# Substitutions in a nanobody designed against glutaredoxin

The target is a glutaredoxin from Gammaproteobacteria.

Target sequence: MNSKTLLLYSGDGCHLCDQAKDIVFQVLPADWRLEEISIRGVPELEARYGVRIPVIAIAGGEEKGWPFTAGQVRKMVGMSEA

Starting nanobody, numbered sequentially along the chain: QVQLQESGGGLVQAGGSLRLSCAASGRTSSIYIMGWFRQAPGKEREFVAAVRADDDSTYYADSVKGRFTISRDNAKNTVFLQMNSLKPEDTAVYYCAGLADKWGLGSPSFKIYWGKGTQVTVSS

Computed backbone of the complex, before any changes:
């Protein structure tokens, strides 16, 4: 398990997914990666995420659907400021 | 796949100005957003400013709003940070960063690419 990868579930023409990337860029720690996963053509992913995209997630951990803020993403990846 | 090179750092008195540049090379068409982070001694790296490649939307940390301006030269894949009204608290290594498609062909994997940093020192 690579614990330093943030997943972004997205779909075709997802303008909110672009906004999600802007937020992630601002707060993702330097030793983390962002991996975008298209739900298109994957029935299980479409069923789970289709109405919720963009959804950010940590493998085996927390998921958060739109809307989310930079602070919420920072907390999710373990950068506690609270 | 993407290389970032900063320039323009240096020593400046408080109240002064500096302009940083970041030139991108390699698979530059895969870059969605570019920007600047900084890291002062003993502190965590923090976001400073960013600009989107597709519509030039800009984002700023609260600590620099009104003093710093980010801009981009589309033709040269270069991003600039104009830093005005500099304070000793702005002293840090400034890193250029870009979020880009790792394989450059609409791949599902993205990475933040980092420059090597340029030192900015603001004396009181």
């Amino acid at each position: 398990m690579n614990s330093k990868t943030l997943l972004l579930y997205s779909g075709d023409g997802c303008h909110l997914c672009d906004q999600a990337k802007d937020i992630v860029f601002q707060v993702l720690p330097a030793d983390w990666r962002l991996e975008e996963i298209s739900i298109r053509g994957v029935p299980e992913l479409e069923a789970r995420y289709g109405v919720r995209i963009p959804v950010i997630a940590i493998a085996g951990g927390e998921e958060k659907g739109w809307p989310f803020t930079a602070g919420q993403v920072r907390k999710m990846v373990g950068m506690s400021e609270a | 796949q993407v290389q970032l090179q900063e320039s323009g750092g240096g020593l400046v008195q408080a109240g002064g100005s500096l302009r940083l540049s970041c030139a991108a090379s390699g698979r530059t068409s895969s870059i969605y957003i570019m920007g600047w982070f900084r890291q002062a001694p003993g502190k965590e790296r923090e976001f400073v400013a960013a600009v989107r490649a597709d519509d030039d939307s800009t984002y700023y940390a609260d600590s620099v709003k009104g003093r710093f301006t980010i801009s981009r030269d589309n033709a040269k894949n270069t991003v600039f940070l104009q830093m005005n009204s500099l304070k000793p608290e702005d002293t840090a290594v400034y890193y250029c960063a870009g979020l880009a498609d790792k394989w450059g062909l609409g791949s599902p994997s993205f990475k933040i690419y980092w420059g090597k940093g340029t030192q900015v020192t603001v004396s009181s």

All structures and effects on binding described here are computed, and none has been checked by experiment.

## Step 1: Y32S/A50V/R52V

Y32 lies in the nanobody's CDR1 loop, and A50 and R52 in CDR2. Their contacts are unknown, since the starting design, our first baseline, cannot be placed reliably on the target. The variant is predicted to bind more weakly. Its placement is also uncertain, so the structure offers no explanation.

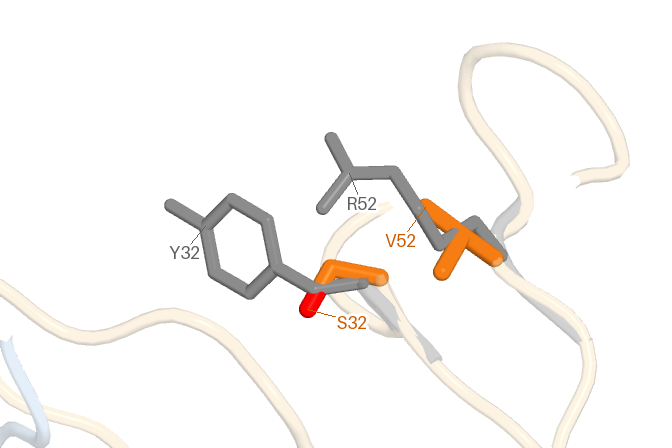
R52V and Y32S, with old side chains in gray overlaid on the new pose and new ones in orange; target residues, otherwise blue, are too distant to appear. These views use one predicted model apiece and draw its polar contacts as dashes; the text follows the consensus of the predictions, so the two can differ.

## Step 2: G35Y/I112F

Aromatic rings replace G35 in CDR1 and I112 in CDR3, neither of which has a known partner. The pair is predicted to be damaging. No dependable binding mode emerges, and the starting design stays.

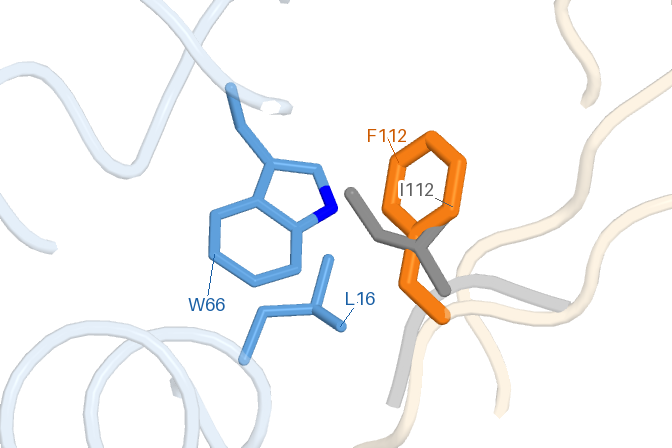
I112F near target L16 and W66, with the old binder overlaid on the new pose.

## Step 3: G35N/R52A

With the baseline's contacts still undefined, G35 gains a polar amide and R52 loses its charge. These substitutions are predicted to destabilize the complex and are dropped. The model is too uncertain to say why.

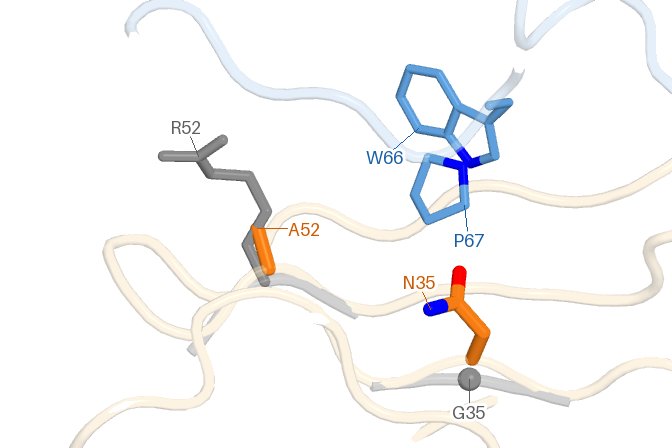
R52A and G35N near target W66 and P67, with the old binder overlaid on the new pose.

## Step 4: I33L/A50N/L99E

I33 in CDR1 becomes its isomer leucine, A50 turns polar and L99 in CDR3 turns acidic. None has established contacts. This variant is predicted to bind more weakly than the start, again without a trustworthy pose to interpret.

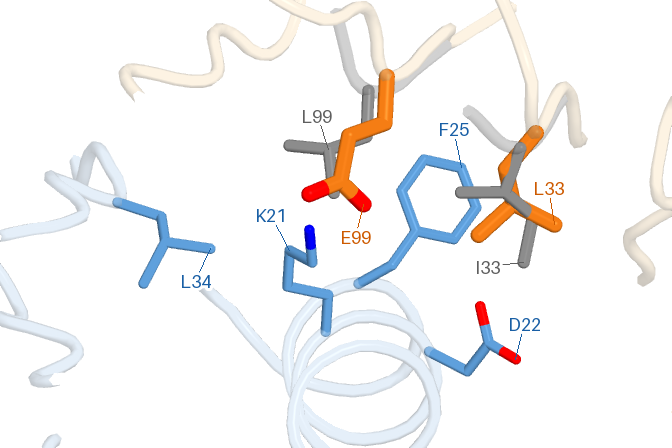
I33L and L99E with target K21, D22, F25 and L34.

## Step 5: G98L/I112L

Leucine goes into CDR3 at G98 and I112, whose partners are unresolved. The change is predicted to be tolerated, with no real gain. The nanobody still finds no clear site, and the baseline stands.

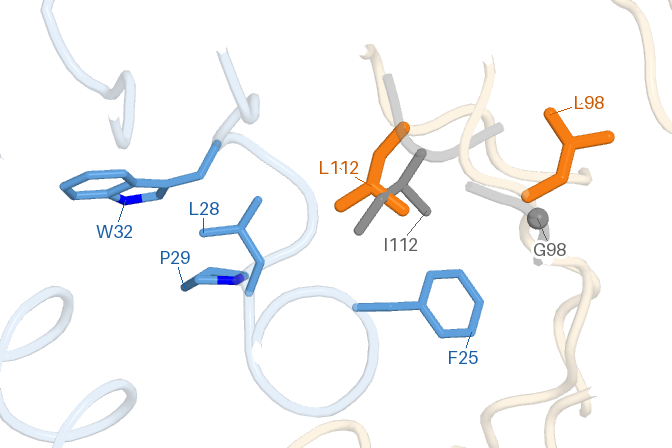
I112L and G98L with target F25, L28, P29 and W32.

## Step 6: I33Y/S109H

Rings capable of hydrogen bonding replace I33 and CDR3's S109, both without assigned contacts. The combination is predicted to be damaging and is set aside. Its position on the target remains in doubt, leaving the cause unknown.

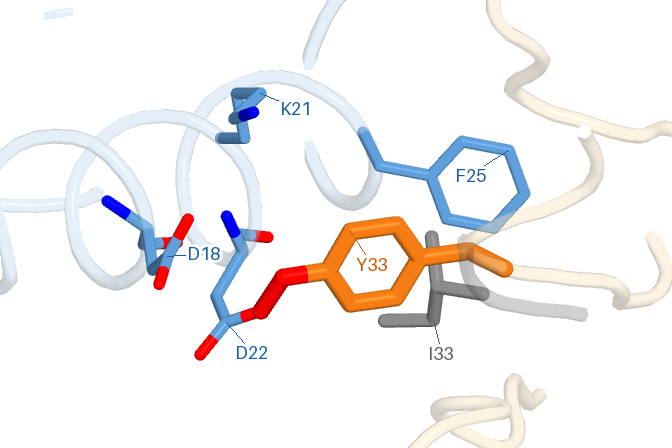
I33Y with target D18, K21, D22 and F25.

## Step 7: I33R/F110Y

I33 becomes positively charged, and F110 in CDR3 gains a hydroxyl. Neither has a known partner in the baseline. The variant is predicted to bind far more tightly and becomes the new baseline.

A well-defined interface now appears. Along a target helix, the nanobody's R33 forms a salt bridge with D22, hydrogen-bonds to the backbone of D18 and lies against F25. On a target strand, Y110 packs against L34, pairs with it backbone to backbone and hydrogen-bonds to E36. Arginine plausibly suits the acidic helix in a way that leucine and tyrosine could not, while the new hydroxyl offers the strand a polar partner. Their separate contributions are unknown.

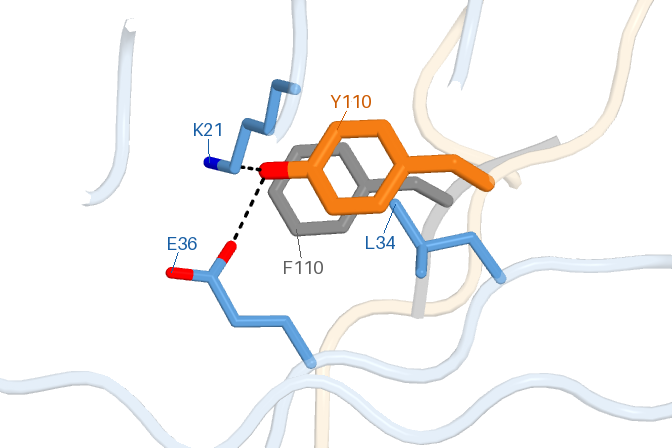
F110Y with target K21, L34 and E36.

## Step 8: G35A/L99I

The nanobody's G35 just grazes target F25, while L99 packs against it. Though chemically modest, these substitutions are predicted to destabilize the complex severely and are discarded. The defined pose disappears. An added methyl at 35 may crowd F25, or isoleucine's branch may fit poorly at 99.

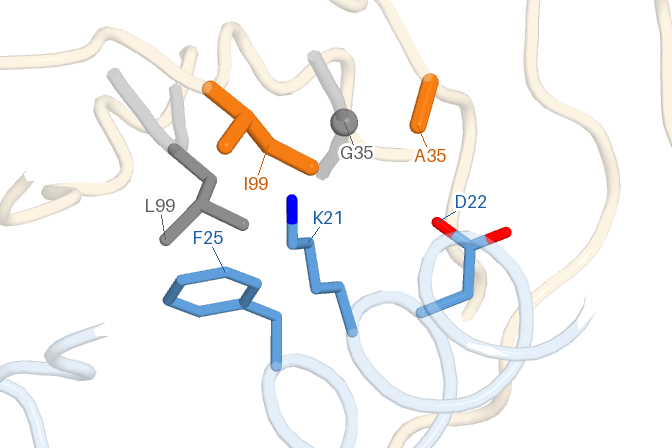
L99I and G35A with target K21, D22 and F25.

## Step 9: S107T/P108K

In CDR3, S107 brushes target E36, and P108 packs against E36 and shares a backbone hydrogen bond with it. The pair is predicted to be advantageous and is carried forward.

K108 keeps both of proline's interactions, while T107 has no consistent partner, so the contacts do not explain the gain. Lysine may complement the acidic strand at a distance, or a less constrained backbone may sit better against it.

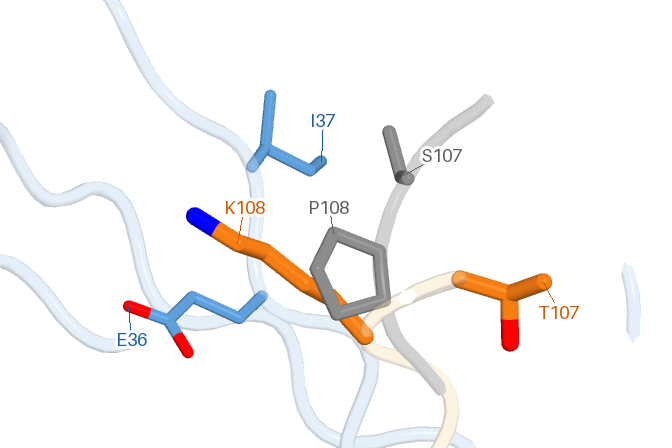
P108K and S107T with target E36 and I37.

## Step 10: G35Q/Y110E

G35 sits at the edge of target F25, and Y110 holds the strand through L34 and E36. The variant is predicted to bind much more weakly, so the baseline is unchanged. No reliable pose survives. Glutamate gives up the ring and would put a negative charge near target E36, while glutamine may be too large for position 35. Either could be responsible.

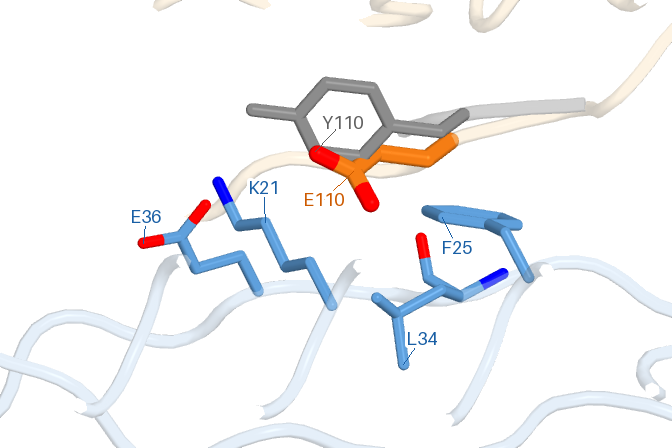
Y110E with target K21, F25, L34 and E36.

## Step 11: G35Y/Y59R

G35 makes only glancing contact with target F25. Y59, in CDR2, packs against target D22 and Q26 and hydrogen-bonds to the D22 backbone. Replacing both is predicted to be highly damaging, and neither change is kept.

The new contacts look attractive: Y35 hydrogen-bonds to D22, R59 forms a salt bridge with it, and the nanobody's R33 and E44 form salt bridges with target D18 and R74. However, the nanobody's R33 and F47 both leave F25, and R33 loses its hydrogen bond to the D18 backbone. The binder appears to have shifted, and the added charge pairs probably cannot make up for uncovering F25.

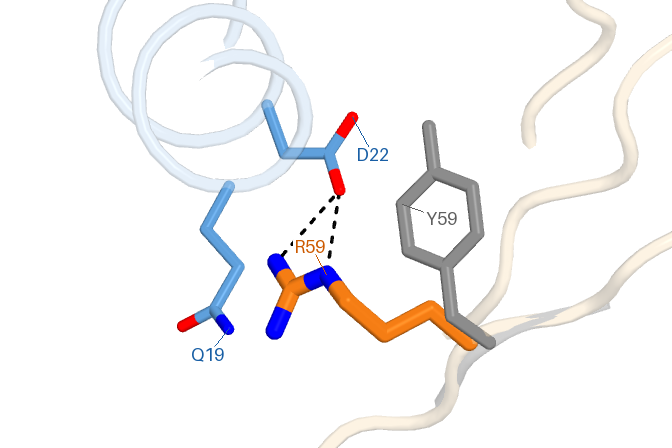
Y59R with target Q19 and D22, with the old binder overlaid on the new pose.

## Step 12: Y32L/G35H

The nanobody's Y32 hydrogen-bonds to target D18 and rests on K21, while G35 skims F25. The substitutions are predicted to strongly destabilize the complex and are rejected. The pose becomes uncertain again. Losing tyrosine's contacts may matter, but each large setback so far includes a side chain at 35, which suggests there is little room there.

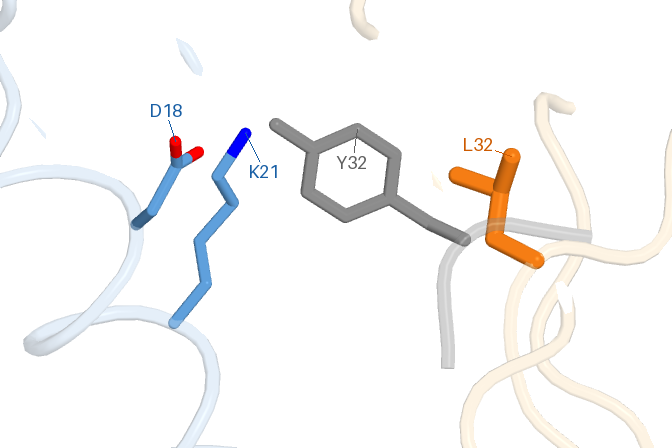
Y32L with target D18 and K21.

## Step 13: K102Y/S109I/K111E

All three positions are in CDR3. K102 lies close to the like-charged R33 of the target, K111 lightly contacts that same arginine, and S109 hydrogen-bonds to target E35. This variant is predicted to bind more tightly and takes over as the baseline.

Y102 removes a positive charge near target R33, E111 forms a salt bridge with it, and I109 packs against it and E35. The nanobody's T107 now supplies a hydrogen bond to E35. Some packing is lost, by F47 on target F25, R52 on D18 and K108 on E36. Turning repulsion into attraction is a likely source of the gain, though no substitution is tested alone.

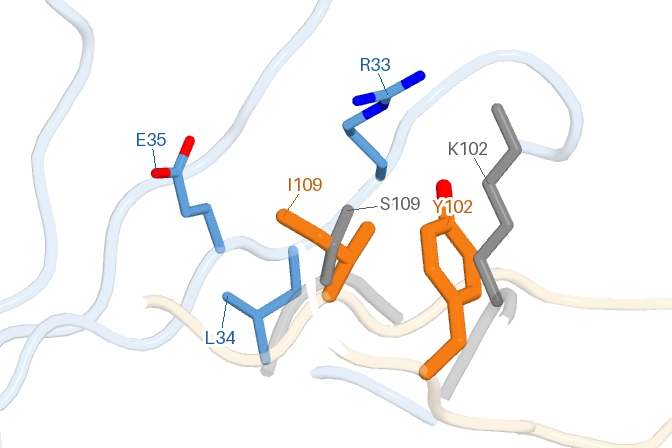
S109I and K102Y with target R33, L34 and E35.

## Step 14: L99E/D101S/T107N

Within CDR3, L99 packs on target F25, D101 has no regular partner, and T107 lies against target E35 and hydrogen-bonds to it. The set is predicted to be tolerated but no better, so it is not adopted.

N107 keeps the E35 contacts and reaches target I37. E99 still packs on F25, joined by the nanobody's F47 and I112, while Y32 lets go of D18 and K21. These shifts may cancel out. The flexibility at 99 also makes G35A the likelier culprit in step 8.

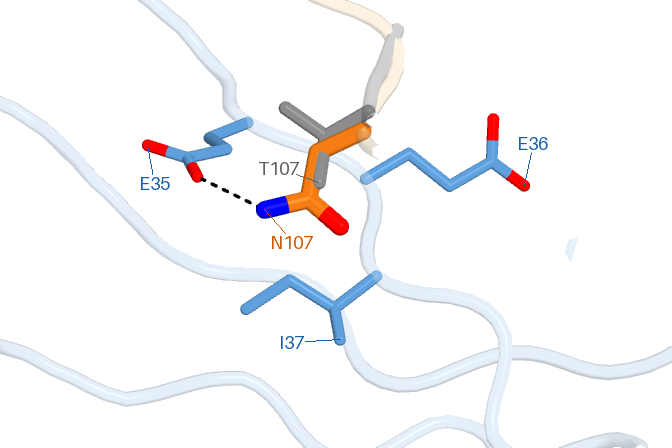
T107N with target E35, E36 and I37.

## Step 15: D56G/T107N

D56 in CDR2 has no lasting contact with the target, and T107 engages target E35. The predicted effect on binding is neutral, and the baseline stays. N107 again adds I37, and I112 again meets F25. G56 remains out of contact, but the nanobody's D54 approaches the like-charged D18 of the target, possibly offsetting the extra packing.

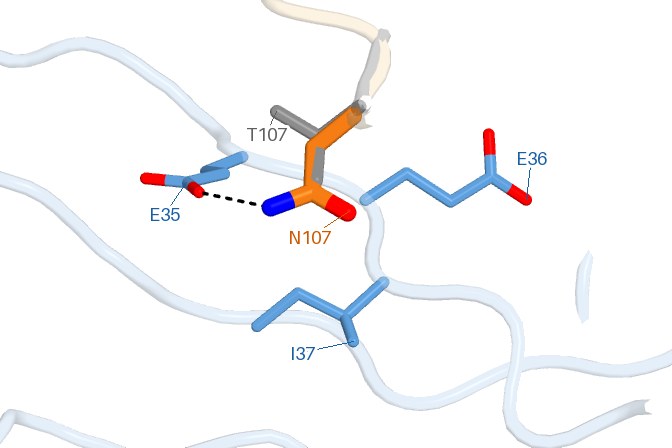
T107N beside target E35, E36 and I37.

## Step 16: G35F/A50V/I112V

G35 borders target F25, A50 packs against it, and I112 rests on L28 in a target loop. The variant is predicted to bind far more weakly and is abandoned. It has no dependable pose. Enlarging both 35 and 50 could overfill the space that receives F25, and the shorter valine may also reach L28 less well.

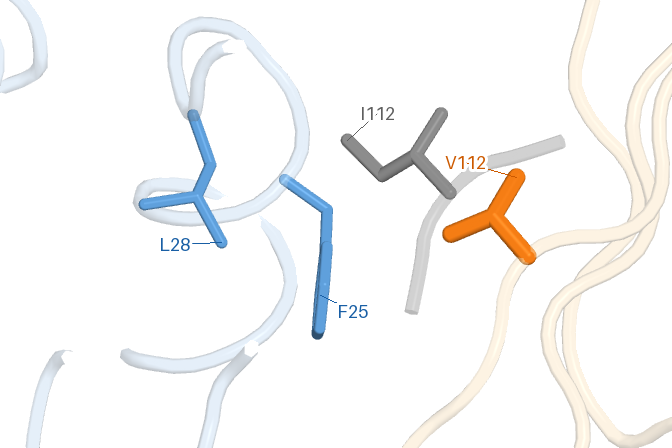
I112V with target F25 and L28.

## Step 17: Y32E/L105G/T107N

Y32 contacts target D18 and K21, L105 in CDR3 has no steady partner, and T107 hydrogen-bonds to target E35. Together the substitutions are predicted to stabilize the complex, giving a new baseline.

E32 gives up the D18 hydrogen bond and only grazes K21, but its neighbor, the nanobody's R33, now packs on K21 and D22. N107 reaches I37 and I112 meets F25, as before. Since T107N brought no net gain in steps 14 and 15, Y32E or L105G probably contributes. Glutamate may let the adjacent arginine settle, or glycine may relax CDR3, although G105 makes no regular contact itself.

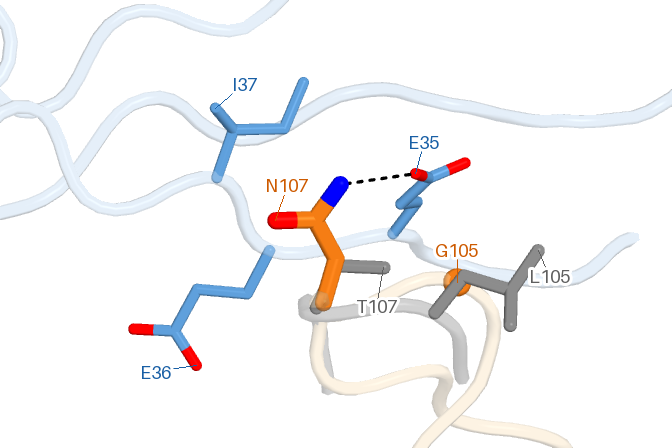
T107N and L105G with target E35, E36 and I37.

## Step 18: Y59F/L99V

Y59 hydrogen-bonds to both the backbone and side chain of target D22 and packs on D22 and Q26. L99 lies against target F25. Trimming them is predicted to leave binding about the same, so the baseline is retained.

F59 keeps only the D22 packing, and V99 still touches F25. The nanobody's R33 loses some of its hold on the helix, while Y110 gains contact with target F25 and W114 with target A30. Nonpolar packing may be compensating for the lost hydrogen bonds.

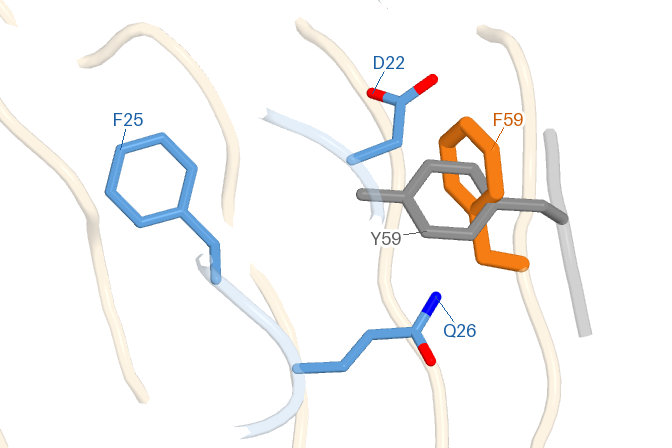
Y59F with target D22, F25 and Q26.

## Step 19: R52N/N107K/I112V

R52 forms a salt bridge with target D22 and packs on D18. N107 contacts target E35 and I37, and I112 spans target F25 and L28. This variant is predicted to bind more weakly and is not kept.

K107 gains a salt bridge with E35 but loses I37, and I109 no longer packs on E35. N52 scarcely reaches D22, and V112 retains only F25. The new charge pair seemingly cannot repay the lost salt bridge and packing.

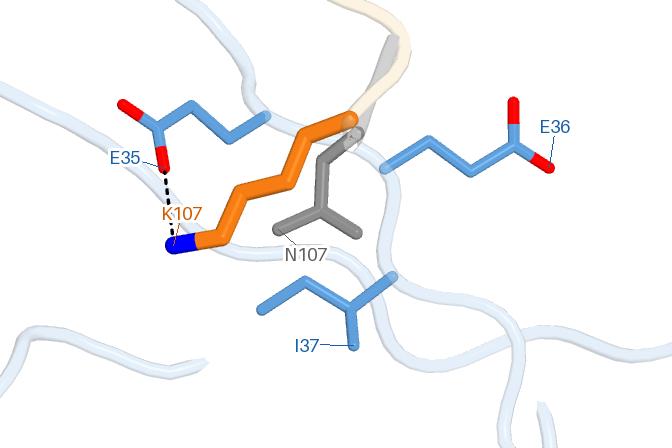
N107K with target E35, E36 and I37.

## The resulting design

The best design comes from step 17 and carries Y32E/I33R/K102Y/L105G/S107N/P108K/S109I/F110Y/K111E. It is predicted to bind far more tightly than the start, through a confidently modeled interface.

Final sequence: QVQLQESGGGLVQAGGSLRLSCAASGRTSSIERMGWFRQAPGKEREFVAAVRADDDSTYYADSVKGRFTISRDNAKNTVFLQMNSLKPEDTAVYYCAGLADYWGGGNKIYEIYWGKGTQVTVSS

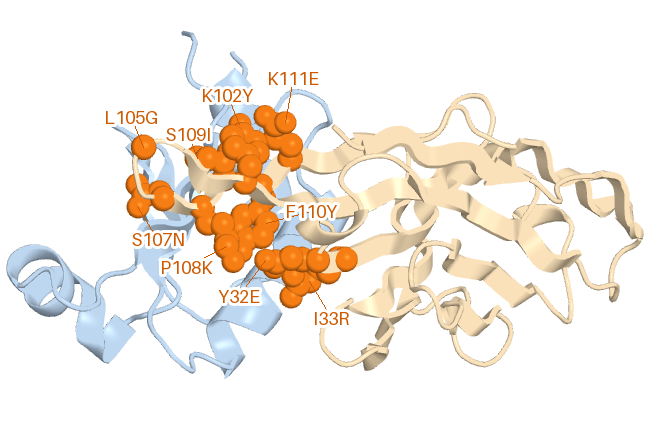
The final complex, with the target in pale blue, the nanobody in pale orange and side chains that differ from the start as orange spheres.

## What this glutaredoxin wants from a binder

The predictions favor gripping a helix and a strand together. On the helix, target F25 is enclosed by the nanobody's R33, A50, L99 and I112 and by framework F37 and A97. Isoleucine at 112 also reaches target L28, while position 99 accepts some variation. Arginines at nanobody positions 33 and 52 suit the acidic D18 and D22, and an aromatic ring at 59 covers D22, its hydroxyl apparently optional.

On the strand, the models favor backbone pairing of nanobody 108 with target E36 and of 110 with L34. Tyrosine at 110 combines packing with hydrogen bonds to target K21 and E36. A small polar residue at 107 serves E35, and isoleucine at 109 packs against target R33 and E35. Near that target arginine, neutral or acidic residues at 102 and 111 are preferred to lysines.

Above all, the predictions favor keeping glycine at nanobody position 35. Every variant with a side chain there fares worse, even with alanine, although each carries other substitutions too. They also disfavor an acid at 110 and new salt bridges that come at the cost of packing around target F25 and L28.